The binder covered a surface made of helices and neighbouring loops, including both ends of the chain, on a CARD domain-containing protein from Percomorphaceae. The outcomes described here came from predictions rather than affinity measurements, and the structures were likewise computed.

Target sequence: MFDMKGEGDLKKARSGFVGGISEPVVKSLLDKLLEKKVITDSERESVDTKQNREDKARLVIDTVRKKGEAASSDMIEVLCELDPSLCEHLGLE

Starting minibinder, 84 residues: SNPLQELVERVMERELTKVSKKMPVKKLEVRRLYTSVLYYMTDPKRGEDIAAEFFGTLSPEQAEAFRGVWEITVAAVDEYRAQQ

The predicted pose of the binder on its target:
């Protein structure tokens, strides 16, 4: 059985993602998600208003998961490109 | 819950099982293929473009195999919609 569901994988990975992602990688992730049109300018701005890394990470993963399976899969792809070690640690690869 | 999405998943599982007997099938590849079909369901042009981009990252042998899965799956989507 093939695991097709990236939203479910992000749900499971949420705690580890929030705890493990660095601020430079969050910034790069947001840049890529905006470029791919996974998130809007308004959503990027909302994340940018958060005061710390963890709240930025919480908002971006929750925003992407709410957009559905395609957005979730795109985020996983980008994350594994930007931070392969974290991606592997979270079981996303 | 969504019968069309469930159809896509069943068709893809069947066809990817055949491919996995011939070559490795990675989790990321399955997700990228599935995502391209999901986009196809709402915007066929976008789904096609995403799929073509993905196939362009693969070896010729991999691209041929995954393109086959994609084509069979989107044909099932088209047939489903023709029946309402």

The binder's first helix lay against the target's N-terminal loop, around the nonpolar side chains of M1, F2 and M4. Its second helix crossed the target's helical stretch from E69 to C80, which is rich in acidic residues, and reached the target's C-terminal L92 and E93. This design served as the first running best.

The effect of the first candidate, Q5->K with K27->N, was a large predicted improvement in binding. Binder Q5 had lacked a steady partner, whereas the lysine lay against target E69, a plausible match of charges. In helix 2, N27 gave up the old hydrogen bond to the backbone of target G91 and only grazed target E93. Elsewhere, binder R46 gained a hydrogen bond to the backbone of target K37, while binder E9 and R31 lost salt bridges. Neither swap could be credited alone, and both were carried forward.

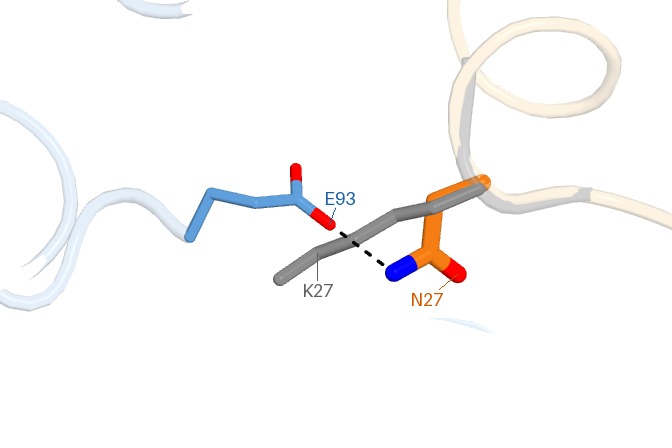
K27->N near target E93, with the old binder laid onto the new pose, the old side chain gray, the new one orange and the target blue. Only one of the repeated predictions is pictured each time, with dashes for its possible hydrogen bonds; the description keeps to bonds found in a majority of the models.

Incorporating L38->F and Y39->M was predicted to reduce affinity sharply. In helix 2, L38 had rested on target E69 and A70, and Y39 had covered target A70 and D74 while hydrogen bonding to the aspartate. The candidate could not be placed reliably. Extra bulk at 38 or the missing hydroxyl at 39 might have been responsible.

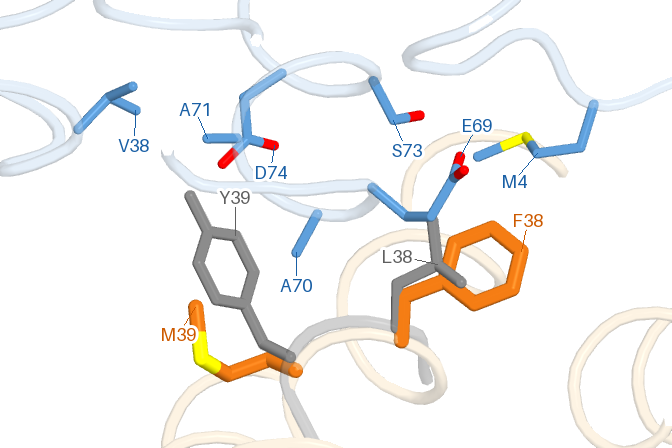
L38->F and Y39->M beside target E69, A70 and D74.

Next came R31->N with R46->N, which badly hurt modelled binding. R31 in helix 2 had hydrogen bonded to the backbone of target L92, and R46 in helix 3 to that of target K36 and K37. No dependable pose emerged. Asparagine can donate hydrogen bonds too, but it is uncharged and probably lacked the reach.

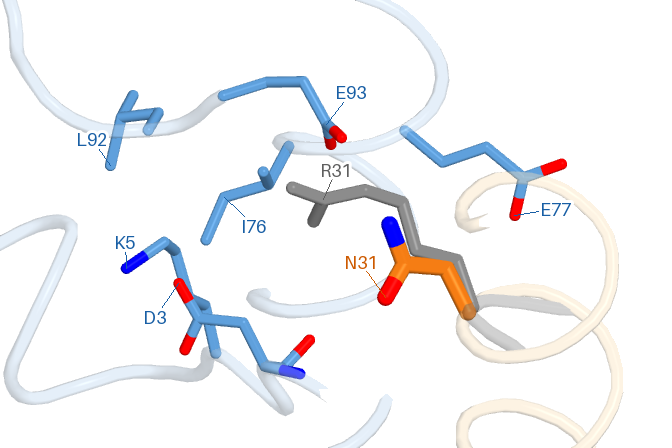
R31->N, laid onto the earlier design's pose, near target L92 and E93.

With R31->D and L38->Q, binding was expected to be severely compromised. The binder's placement became uncertain, so its new contacts were unknown. Aspartate would have brought a negative charge to where arginine had touched target E93, and glutamine a polar group to where leucine had covered target A70.

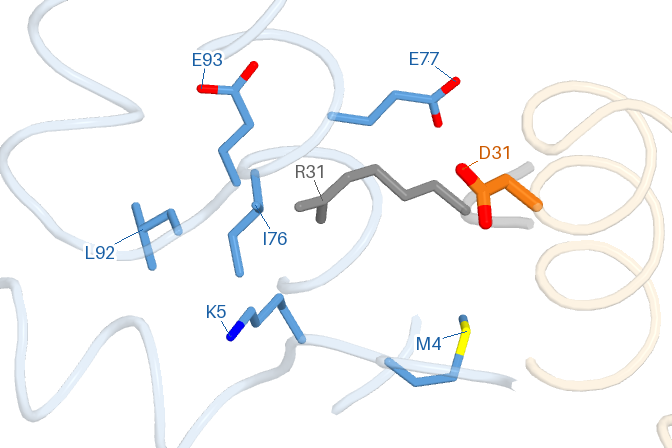
R31->D among target I76, E77, L92 and E93.

The computed effect of S20->A with R31->Y was a large reduction in binding. S20 in helix 1 had only brushed target F2, whereas binder R31 had engaged the target's C-terminus. That made the loss of the flexible, positive arginine the likelier cause, although there was no trustworthy pose to support the inference.

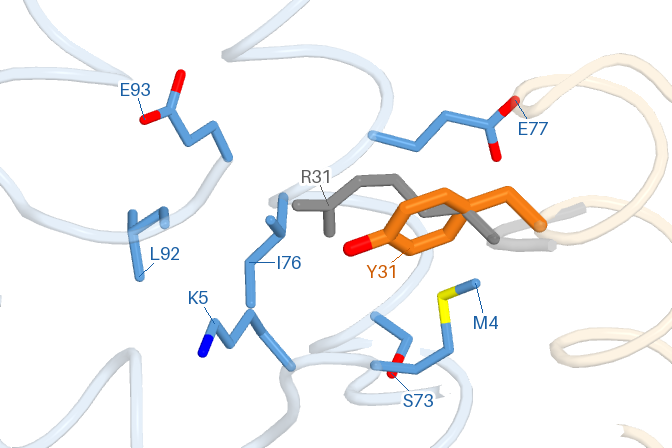
R31->Y with target I76, E77, L92 and E93.

Incorporating E9->D was predicted to boost affinity. The glutamate in helix 1 had leaned on target M4, and the shorter aspartate, with the same charge, scarcely reached it. The contacts did not explain the gain. D9 became part of the running best.

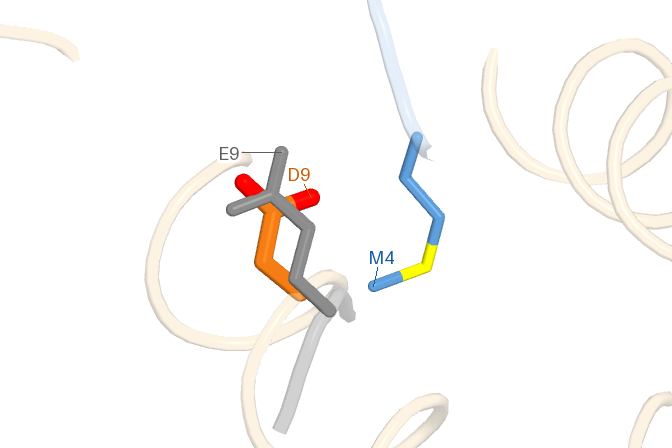
E9->D beside target M4.

The following candidate paired E13->K with R46->K, and it hurt predicted binding. E13 in helix 1 had lain against target M1 and F2 and hydrogen bonded to the F2 backbone, but K13 hardly met F2. Binder K46 similarly lost the hydrogen bonds to target K36 and K37. A lysine side chain cannot accept a hydrogen bond and lacks arginine's broad array of donors, so either swap could have contributed.

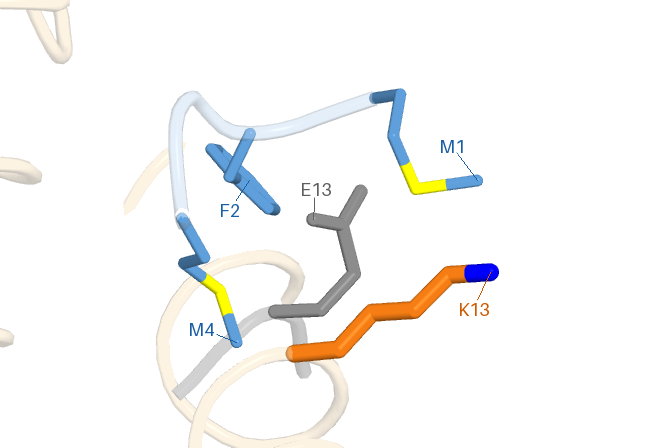
E13->K near target M1, F2 and M4.

With Y39->V alone, binding was expected to be greatly weakened. The short, branched valine offered neither a ring to cover target A70 nor a hydroxyl for target D74, and no convincing pose was found. This single swap showed how much the modelled complex depended on the tyrosine.

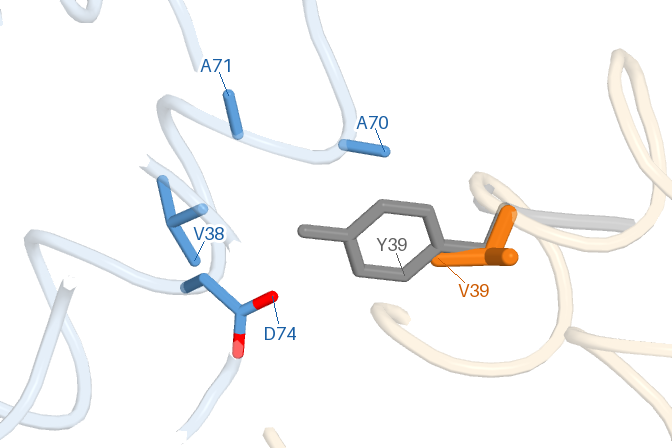
Y39->V facing target V38, A70, A71 and D74.

Judged against the running best, E13->Y with L16->F caused a large drop in predicted binding. Both new rings in helix 1 still touched target F2, but position 13 lost its hydrogen bond to the target backbone. That loss, or a poorer fit of bulky rings around F2, may have been the cause.

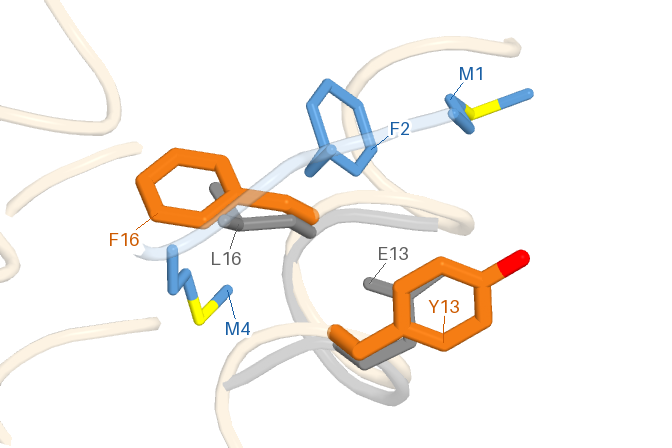
E13->Y and L16->F around target M1, F2 and M4.

Incorporating E13->N was predicted to leave affinity about the same. Asparagine preserved the packing against target M1 and F2 and the backbone hydrogen bond, suggesting that a negative charge was unnecessary here. Binder R31 lost a salt bridge to target D3. The running best kept E13.

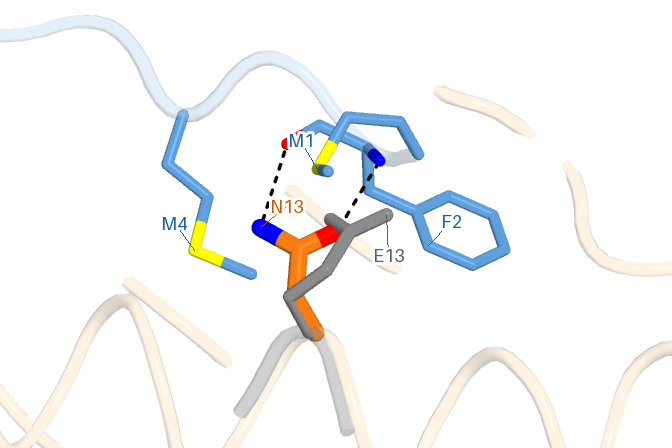
E13->N next to target M1, F2 and M4.

E13->N then returned alongside L28->N, and the pair helped modelled binding. N13 behaved as before. In helix 2, L28 had barely reached target E77 and N28 had no steady partner, while V30 gained contact with target M4. Because E13->N alone had been neutral, the gain pointed to L28->N, perhaps because a polar side chain suited a position so little covered by the target. Both swaps entered the running best.

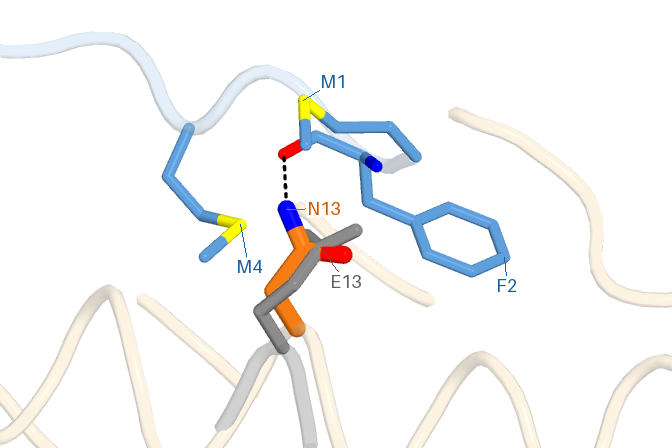
E13->N with target M1, F2 and M4.

The effect of D9->E with R31->Y was a steep reduction in computed binding. Binder position 9 touched target M4 either way. Binder R31, which now lay against target I76, C80 and E93, gave way to a tyrosine that instead met target E77 and hydrogen bonded to the backbone of target K5. Losing a positive charge near acidic residues may have been costly, but the candidate also undid the earlier gain at position 9.

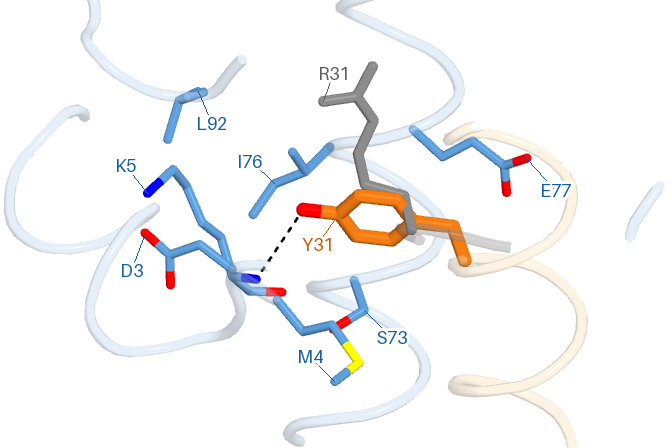
R31->Y among target K5, I76 and E77.

Incorporating S20->A and Y39->E was predicted to lower affinity greatly. Binder position 20 remained at the fringe of target F2. Binder E39 still touched target A70, but it replaced the hydrogen bond to target D74 with a close approach of like charges, the likeliest source of the penalty. Binder R46 also lost its hydrogen bond to target K37.

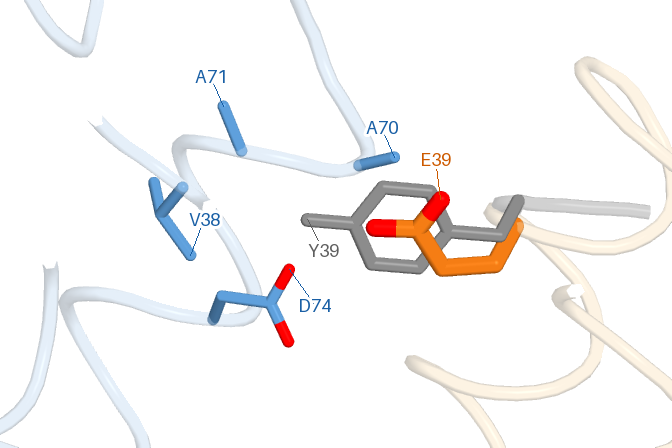
Y39->E beside target A70 and D74.

Next was N13->V, which made little difference to predicted binding. Valine stayed against target F2 but gave up target M1 and the backbone hydrogen bond. That bond therefore seemed dispensable, possibly because a compact nonpolar side chain compensated against the phenyl ring. N13 was retained.

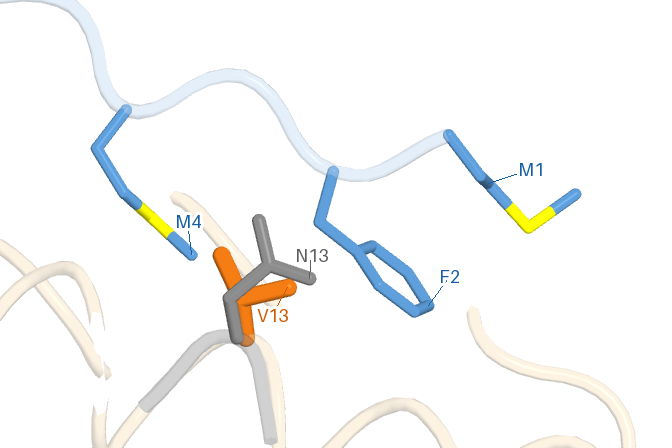
N13->V near target M1, F2 and M4.

With N13->D and T17->L, binding was expected to be compromised. Binder D13 hydrogen bonded to the backbone of target M1 and F2 but no longer packed against F2, and position 17, a turn along the helix, only skimmed F2 before and after. Packing may have mattered more than added hydrogen bonding, though the swaps were not separated.

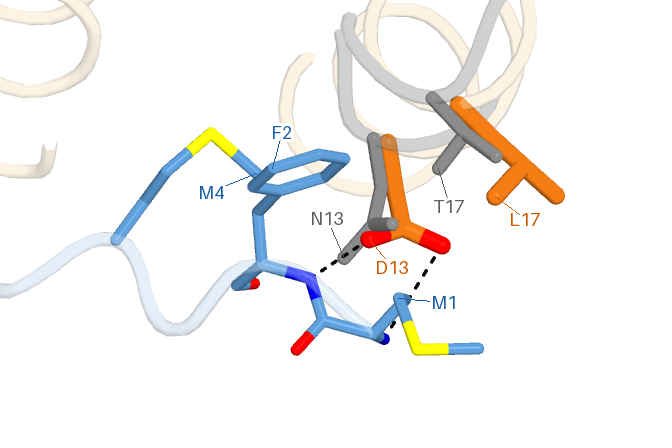
N13->D and T17->L alongside target M1, F2 and M4.

The modelled effect of L16->D was a large loss of binding. The leucine had rested against target F2, and with aspartate the binder had no reliable placement. A carboxylate is costly to remove from water and was presumably a poor partner for the phenyl ring.

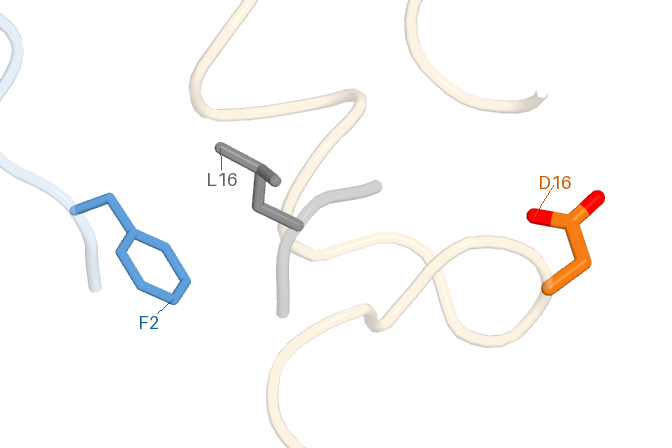
L16->D, laid onto the earlier design's pose, beside target F2.

Incorporating L16->F and Y39->N was predicted to cut affinity heavily. Binder F16 still met target F2. Binder N39 kept a hydrogen bond to target D74 but lost the tyrosine's packing, and binder R46 traded its bond to target K37 for a salt bridge with D74. A hydrogen bond alone may not have replaced the ring, although F16 could have shared the blame.

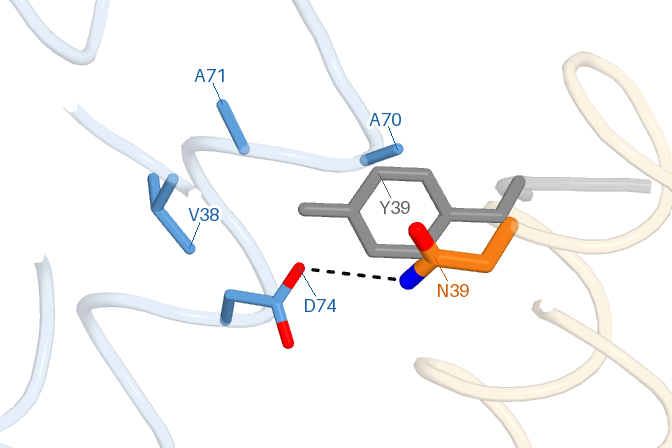
Y39->N facing target V38, A70, A71 and D74.

Another candidate combined L38->E with R46->L, and it severely hurt computed binding. No credible pose resulted. Glutamate would have sat beside the similarly charged target E69, and a leucine side chain could not have supplied arginine's hydrogen bonds to target K36 and K37.

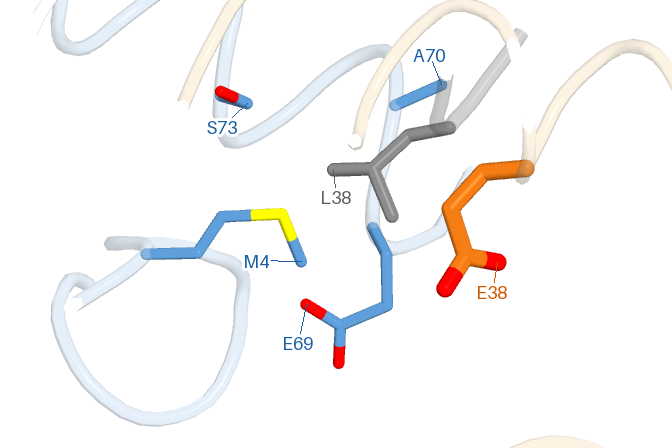
L38->E near target M4, E69, A70 and S73.

With D9->S and T35->W, binding was expected to be far weaker. Binder D9 had touched target M4, while T35 in helix 2 had hydrogen bonded to target S73 and lain against target D74. The new pose was uncertain, but tryptophan was plausibly too large for the threonine's place. The serine's share was unknown.

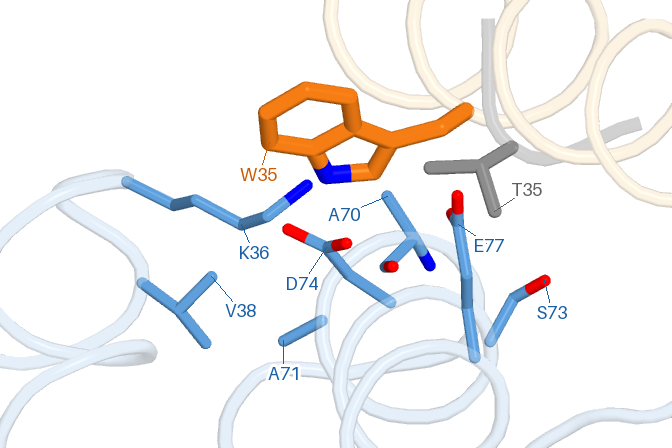
T35->W among target A70, S73, D74 and E77.

The best design overall carried Q5->K, E9->D, E13->N, K27->N and L28->N. It had a confidently modelled interface and was predicted to bind far better than the start.

Final sequence: SNPLKELVDRVMNRELTKVSKKMPVKNNEVRRLYTSVLYYMTDPKRGEDIAAEFFGTLSPEQAEAFRGVWEITVAAVDEYRAQQ

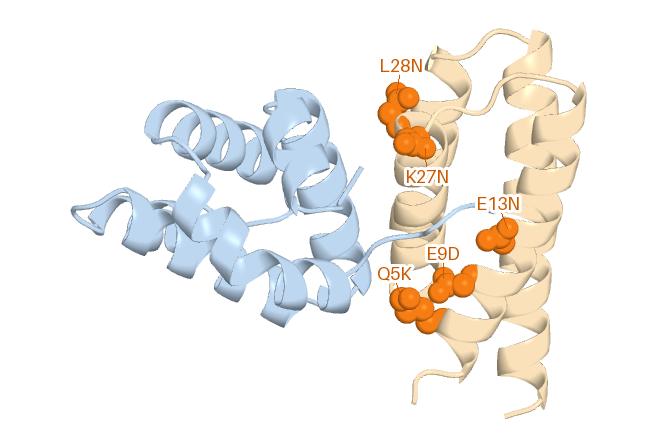
The final complex, with the target pale blue, the binder pale orange and the side chains that differ from the start as orange spheres.

Against the target's N-terminal F2 and M4, the predictions favored a nonpolar binder surface formed by M12, L16, V25, V30 and Y34. Binder position 13 accepted glutamate, asparagine or valine, and position 9 did better with aspartate than glutamate. Against the target's acidic helix, they favored a binder with small, polar T35 at target S73, aliphatic L38 at target A70, and the ring and hydroxyl of Y39 at target D74. They also favored keeping the long, positive R31 and R46, and at the binder's margins, lysine at 5 together with asparagine at 27 and 28.

The clearest things to avoid were aspartate at binder position 16 and valine at 39. On the less direct evidence of paired swaps, the predictions also disfavored acids at 31, 38 and 39, aromatic bulk at 13, 16, 35 and 38, and replacement of the arginine at 31 or 46.